The binder covers a patch of loops, helices and short strands on an NADP-dependent oxidoreductase domain-containing protein from Mucorales. This surface mixes aromatic and aliphatic side chains with lysines and glycine-containing loops, and its partner is a helical minibinder of 70 residues. Every structure here is predicted, and every outcome is inferred from those predictions rather than measured.

Target sequence: MTNVPSVKLTSGHTFPLIGFGTFGGVDAPHQVYEATKAALKAGYRHIDTAYVYQTEGSVGKAIKESGIPREEIFVTTKLTESHHHPDHVQTALEHSLKNLGLDYVDLYLIHWPFATEFDGFEYKGFKKTKRVDVPIIDTWRAMEKLVDAGLARSIGVSNFTIPILDDLLSQATIPPAVNQVELHPYLAQVDLVEYSKKKGIVLTAYAPLGNPGMPGKFGEKIDLLKEPLILKLAEKYNKQPGQVLLNWGVNRGYAVIPKSSNEERIKANLVYFKIDQEDIDAIIDLERDQTIRAFNPAKIMGPEFKLFD

Starting binder: SLEEMFKEVLEAFARGLDSEANLWRFQELQYEGMSDEEFRRLIRKYTGDDEELRERVIKFLERFGVLDEE

This is the structural model for those sequences.
């Protein structure tokens, strides 16, 4: 039995704070299937996927073969940018449900707060990505109908900033339960964490360990698992560096969704422990030297696209 | 240079294969003008004799539409 903490979403549903991420952790759908199977066997009950990851089928197969009652597994998937038009939202979720082999998801997220041209319901890559004008509130009203239809138990967002959340909250009937964002020591999101607590929005951290070799502001290669402070705290708590990074997030009150295809790391990533507040604050201070945002659409949509600046 | 950036991304791919960040970095190269032909040339150049890595990166890029399928 794992001691994974959970919180109650504003929808009333229980949300485990350590989940399993399914993008890019494996080279092919089979590897995601094997890794998800191992995660479920290790005790994970929160699985995060998305339409654009092309792993929903592998995740669904692992869930079905696990023999675990469906209601005991919290499953998240996400609405892609090309399906934001309100007429497409329910059909998009129905395709994801078919891929998953499920009747409902526990959480459905708007993946990014911008829309692109509709490209059908079969994934075709990012070629010719062209933005279109679909107001976020129109997409959100369609998301709200998914709750009434019983297709999604909770709805939320991803990559939303405070101004975008303020605007959404001023118009929404159902507030977003979750906002999934990049979160790690070089992007600690102090203001967003405080904002989200005040609004009852639970954050989920993607890339909570960073990526090996992500570039620092001076061109150096950053590896959070080798950061001197992280190593020192790993020794203090008698834990692995990755466990410190994940529990830094969980102790700040948000979920983390690490990915791995290594069975020992999958098990190790599920370990929960308390971290002293002064150590949490010390890790936050790492961003004083630099801020690193790995996932910025301006790099692939053009410099005039200013979601994060 | 774009070639230097490609080499760096391929090295990161080799260590943390299929990560979403690596996909975005390859897409950045595509946005900056790197053609399918140039991708394939640089893949061959920097994977060398590692046929398994070469096949994996090509399949990864084709799967996500960075490369057209041959």
């Amino acid at each position: 039995m794992t001691n994974v903490p959970s919180v109650k979403l504003t929808s009333g549903h229980t949300f485990p704070l350590i989940g399993f991420g399914t993008f890019g952790g494996v080279d092919a759908p089979h590897q995601v299937y094997e890794a998800t199977k191992a995660a479920l066997k290790a005790g994970y009950r929160h699985i995060d996927t998305a339409y654009v990851y092309q792993t929903e089928g592998s995740v669904g197969k692992a869930i079905k073969e696990s023999g675990i009652p469906r209601e005991e597994i919290f499953v998240t998937t996400k609405l892609t940018e090309s399906h934001h038009h309100p007429d497409h939202v329910q059909t998009a979720l129905e395709h994801s449900l078919k891929n998953l082999g499920l009747d409902y998801v526990d959480l459905y997220l708007i993946h990014w707060p911008f829309a692109t041209e509709f490209d059908g319901f079969e994934y075709k890559g990012f070629k010719k990505t062209k933005r279109v004008d679909v107001p976020i509130i129109d997409t959100w009203r369609a998301m709200e109908k998914l709750v009434d239809a019983g297709l999604a138990r909770s709805i939320g967002v991803s990559n939303f900033t405070i101004p975008i959340l303020d605007d959404l909250l001023s118009q929404a009937t159902i507030p977003p339960a979750v906002n999934q964002v990049e979160l790690h020591p070089y992007l600690a999101q102090v203001d967003l964490v405080e904002y989200s607590k005040k609004k009852g929005i639970v954050l989920t951290a993607y890339a909570p360990l960073g990526n090996p070799g992500m570039p620092g502001k001076f061109g150096e290669k950053i590896d959070l698992l080798k950061e001197p402070l992280i190593l020192k705290l790993a020794e203090k708590y008698n834990k692995q560096p990755g466990q410190v990074l994940l529990n830094w997030g969980v102790n700040r009150g948000y979920a983390v969704i690490p990915k791995s295809s290594n069975e020992e790391r999958i098990k190790a990533n599920l370990v929960y422990f308390k971290i002293d507040q002064e150590d949490i604050d010390a890790i936050i201070d790492l961003e004083r030297d630099q801020t690193i945002r790995a996932f910025n659409p301006a790099k692939i949509m053009g410099p005039e696209f200013k979601l994060f600046d | 240079s774009l070639e230097e950036m490609f080499k760096e991304v391929l090295e990161a791919f080799a260590r943390g294969l299929d990560s979403e960040a690596n996909l975005w970095r390859f897409q950045e190269l595509q946005y900056e003008g790197m053609s399918d032909e140039e991708f394939r040339r640089l893949i061959r150049k920097y994977t060398g004799d590692d046929e398994e890595l070469r096949e994996r990166v090509i399949k990864f890029l084709e799967r996500f539409g960075v490369l057209d399928e041959e």

Each mutant is compared with the parent sequence, meaning the best design so far. Replacements are always in the binder.

How does R15->Y + W24->I + Q27->M compare with the starting binder? It is superior by the score and becomes the parent sequence. In helix 1, Y15 rests on target P212 and G213, removing a positive charge near target K221. In helix 2, M27 keeps target F126 and adds I300, while I24 retains only target F295 from the tryptophan's broad footprint. Less repulsion and new nonpolar packing may outweigh that loss, but no replacement can be credited alone.

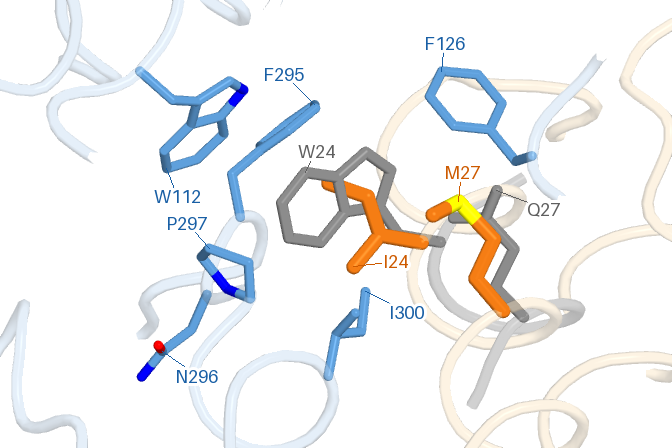
W24->I + Q27->M near target W112, F126, F295 and I300, with old side chains gray, new ones orange and target residues blue. Here and below, any dashes link polar atoms that lie close in one sampled model; the text follows the consensus of the predictions, so the two can differ.

What follows from F64->V in helix 4? The mutant is far inferior by the score. F64 lies against target F23 and F126 and shares a backbone hydrogen bond with the latter. With valine, the binder cannot be placed reliably, perhaps because the short, branched side chain cannot fill this aromatic site.

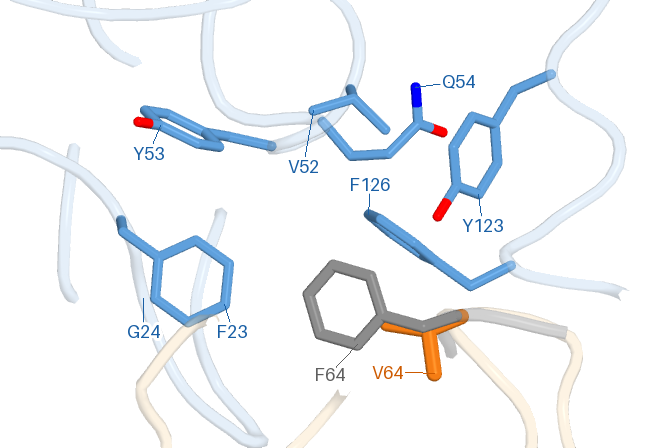
F64->V beside target F23, Y53, Y123 and F126.

How does Y31->L in helix 2 fare? By the score, it is inferior. Tyrosine touches target K299 and I300, whereas leucine reaches only I300. New polar contacts from binder D18 and S19 apparently do not make up for the missing ring.

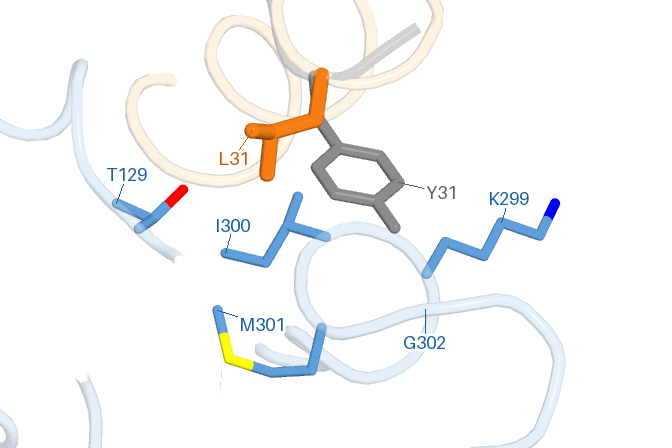
Y31->L alongside target K299, I300, M301 and G302.

What does Q30->D do in the same helix? It yields a mutant that is superior by the score and is carried forward. Position 30 moves from target K127 to F126, and binder E8, E20 and I24 pick up target P215, Y53 and P297, respectively. A negative charge may suit the nearby lysines, although no salt bridge appears.

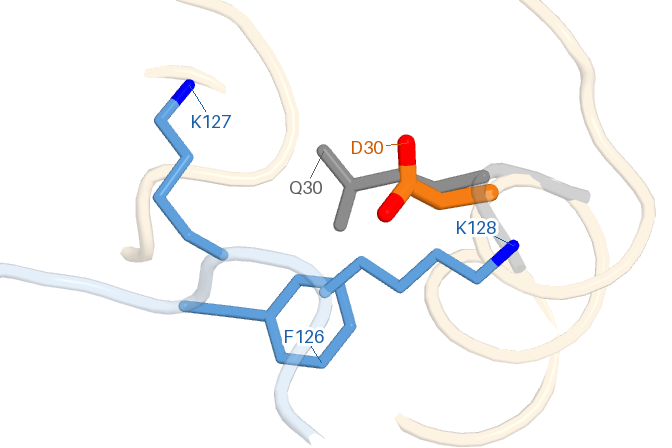
Q30->D next to target F126, K127 and K128.

Where does F64->W stand against the parent sequence? It is inferior by the score. Tryptophan keeps the contact with target F23 and the backbone bond to F126, and adds V52, Y53 and Y123. Elsewhere, however, the binder loses packing against target P215 and P297. The larger ring may improve the local fit at the expense of the whole binder's seating.

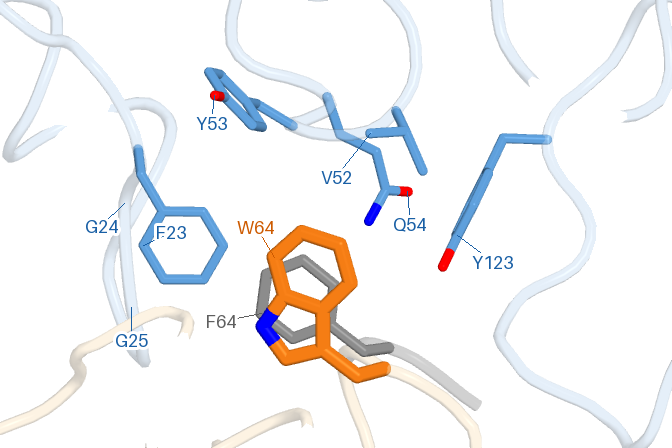
F64->W among target F23, V52, Y53 and Y123.

What happens with D18->L + M27->L + E28->I? This combination is far inferior by the score, and its position on the target is uncertain. In the parent sequence, loop residue D18 hydrogen-bonds to the backbone of target V26, and E28 to that of target A298, K299 and I300, while M27 lies against target F126 and I300. Nonpolar side chains cannot make those bonds, a plausible cause that cannot be separated from the change at 27.

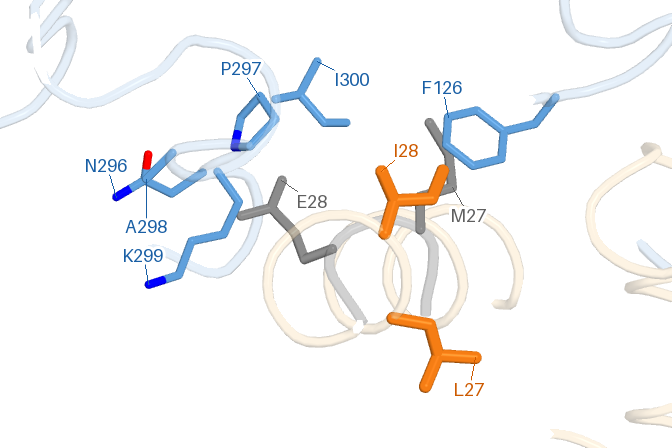
E28->I + M27->L, overlaid on the parent sequence's pose, near target F126, A298, K299 and I300.

How does A21->Y in helix 2 turn out? The mutant is inferior by the score. Alanine touches only target F295, and tyrosine extends to N211, M214 and A294 as well. Meanwhile, hydrogen bonds from binder Y15 to target D223 and from binder D18 to target V26 disappear, suggesting that fitting the ring has a cost in this sequence.

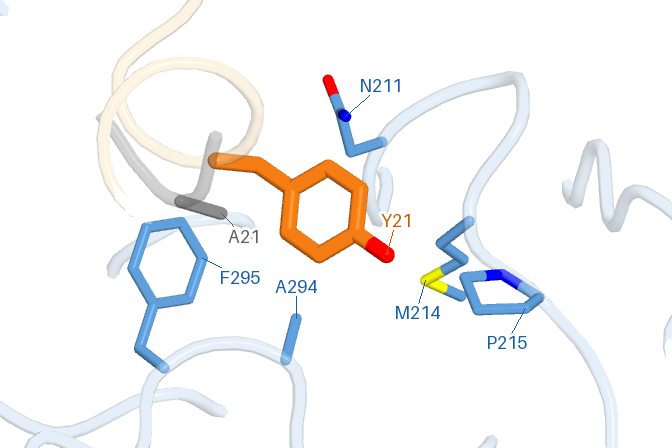
A21->Y facing target N211, M214, A294 and F295.

What is the effect of I24->W, a return to the starting residue? It is superior by the score and enters the parent sequence. Isoleucine meets target F295 and P297, while tryptophan also spans W112, N296 and I300. Its broad ring seems well matched to this largely nonpolar patch, which suggests that the first mutant advanced despite losing it.

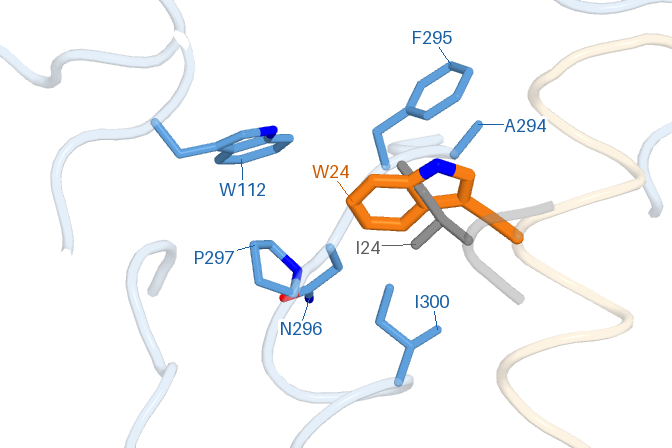
I24->W against target W112, F295, N296, P297 and I300.

How does S19->F + R63->H compare? By the score it is far inferior, and no dependable placement emerges. Loop residue S19 only grazes target F23, but R63 in helix 4 hydrogen-bonds to the backbone of target G25 and Y53. Histidine probably lacks the reach for those bonds, though added bulk at 19 could also be responsible.

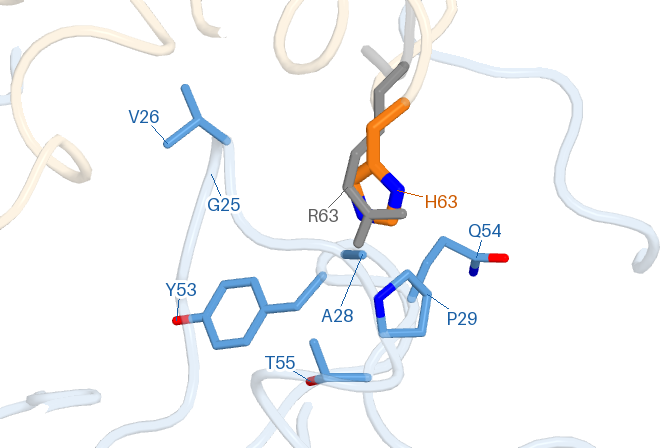
R63->H near target G25, Y53 and Q54.

What comes of R25->F in helix 2? The result is far inferior by the score. Arginine lies along target M214 and P215, whereas phenylalanine finds no lasting partner, and binder R63 loses its bond to target Y53. A flexible, polar side chain may suit this spot better than a rigid ring.

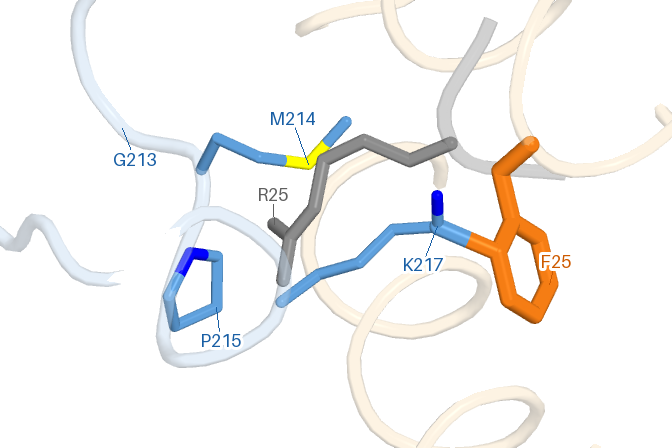
R25->F beside target G213, M214, P215 and K217.

How does the design respond to F64->E? It becomes far inferior by the score. Glutamate leaves target F23 and forms hydrogen bonds with Y123 and the F126 backbone. The binder shifts, pulling its L23 off target F23 and its D18 off target G25 and V26. Together with the valine and tryptophan results, this suggests a site suited to phenylalanine's size and nonpolar character.

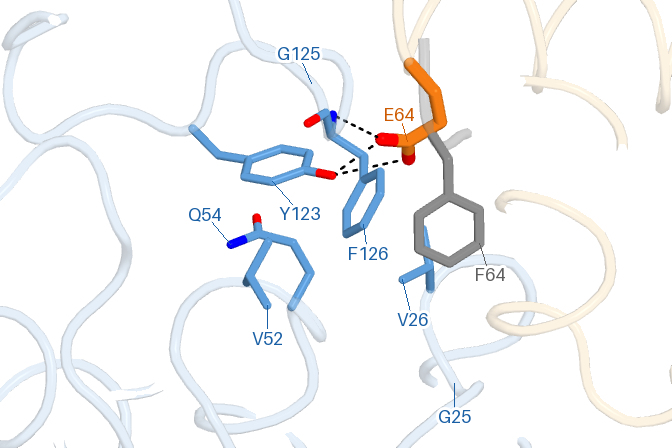
F64->E among target V26, Y123, G125 and F126.

Where does A21->Y + D30->Y stand? The pair is superior by the score, and both replacements are kept. Y21 adds target A294 to alanine's contacts with N211, M214 and F295. Y30 rests on target F126 and K127, where aspartate now only brushes F126, and binder D68 gains a salt bridge to target K127. Since A21->Y alone was inferior, Y30 may supply the benefit, but the intervening return of W24 leaves that unproven.

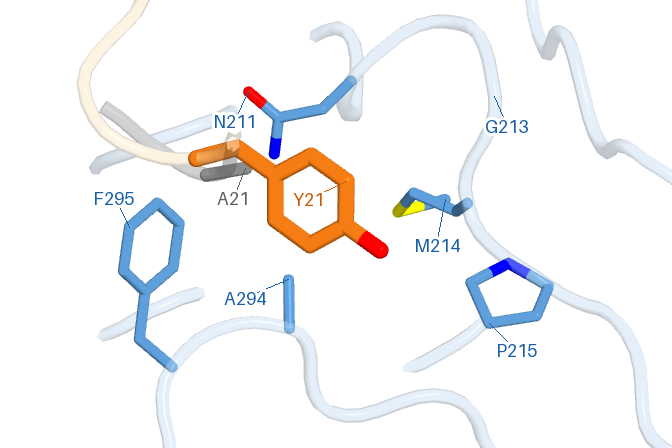
A21->Y with target N211, M214, A294 and F295.

What happens with S19->E + Y21->A + Y31->N? This mutant is inferior by the score. E19 gains a bond to the backbone of target G25, but neighboring binder D18 loses its hold on that loop. A21 gives up target M214 and A294, and N31 bonds to the backbone of target I300 while abandoning M301 and G302. The new hydrogen bonds seem not to repay these losses.

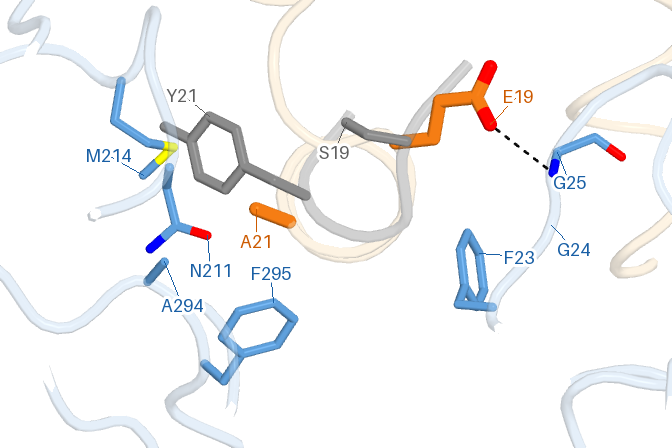
Y21->A + S19->E near target F23, G25, N211, M214 and F295.

How does E20->F + G65->I + V66->M fare? It is far inferior by the score. In helix 2, F20 touches target F23 and F295 just as glutamate does. In the loop after helix 4, I65 makes little contact, and M66 trades target F126 and a backbone bond to K127 for packing on K124, G125 and K127. The salt bridge from binder D36 to target K127 also goes, so a rearrangement around that lysine may contribute.

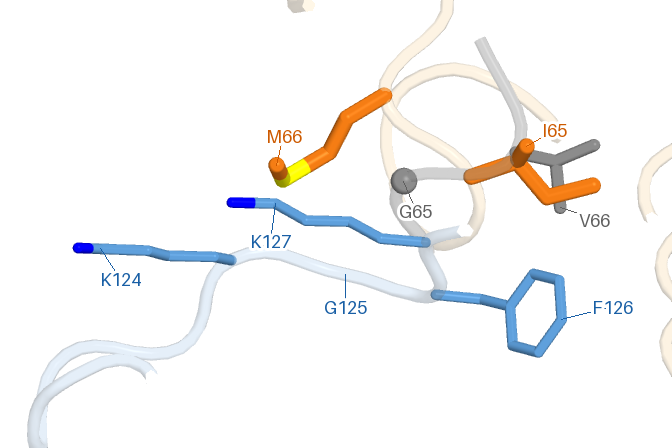
V66->M + G65->I by target K124, G125, F126 and K127, with the earlier binder overlaid on the new pose.

What does E8->D + E20->N do? By the score, the mutant is inferior. D8 in helix 1 preserves the salt bridge to target K221, and N20 still touches target F23 and F295. The contacts do not explain this result.

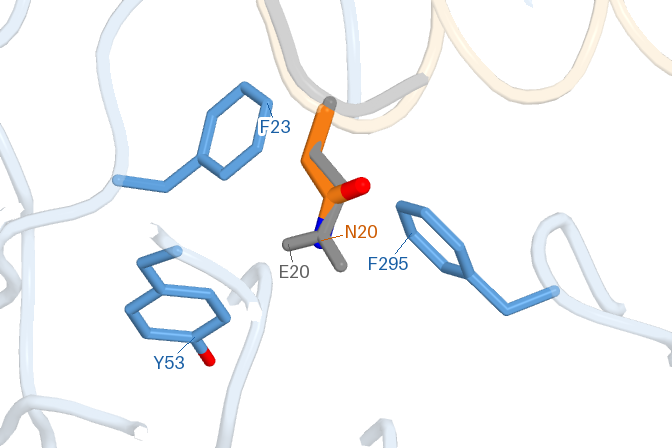
E20->N beside target F23, Y53 and F295.

How does E28->K + D36->L turn out? It is far inferior by the score. Position 28 only skims target K299 and I300 with either side chain, but lysine brings a like charge toward K299. In helix 3, leucine removes the salt bridge to target K127. Both replacements plausibly worsen the charge match, and neither is tested alone.

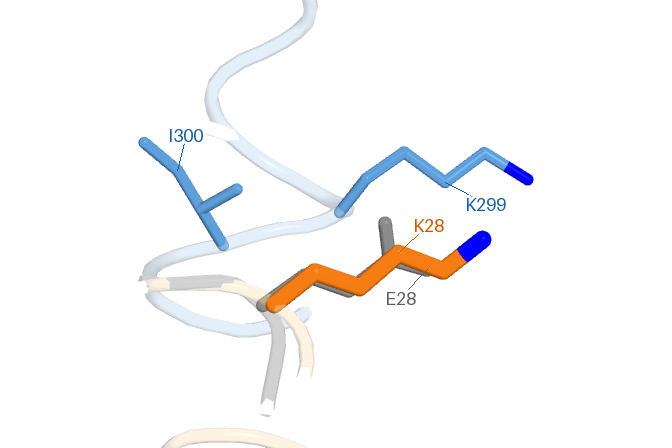
E28->K next to target K299 and I300.

The best design overall is the mutant made by A21->Y + D30->Y. Relative to the start, it carries R15->Y + A21->Y + Q27->M + Q30->Y. It is far superior to the start by the score, and its interface is predicted with confidence.

Final binder: SLEEMFKEVLEAFAYGLDSEYNLWRFMELYYEGMSDEEFRRLIRKYTGDDEELRERVIKFLERFGVLDEE

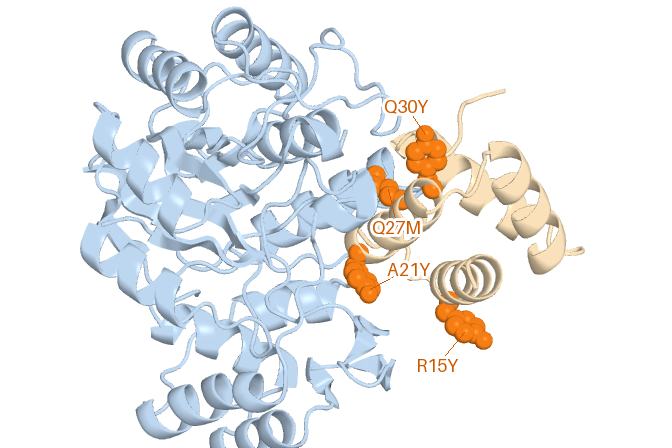
The whole final complex, with the target pale blue, the binder pale orange and side chains that differ from the start as orange spheres.

The predictions favor a binder with two aromatic anchors: tryptophan at 24, against target W112, F295, P297 and I300, and phenylalanine at 64, against target F23. Single replacements also support tyrosine over leucine at 31 and arginine over phenylalanine at 25. Binder Y15, Y21, M27 and Y30 are supported only in combination, with the last three extending the packing of helix 2 across target M214, F295, I300 and F126.

Around that core, the predictions favor keeping binder D18 and R63 for hydrogen bonds to the target backbone, acidic residues at 28, 36 and 68 near target K299 and K127, and glutamates at 8 and 20, although none of these is tested alone. They disfavor resizing or charging position 64, shrinking 24 or 31, and swapping the polar rim for nonpolar side chains. An extra local contact appears worthwhile only when the rest of the interface stays seated.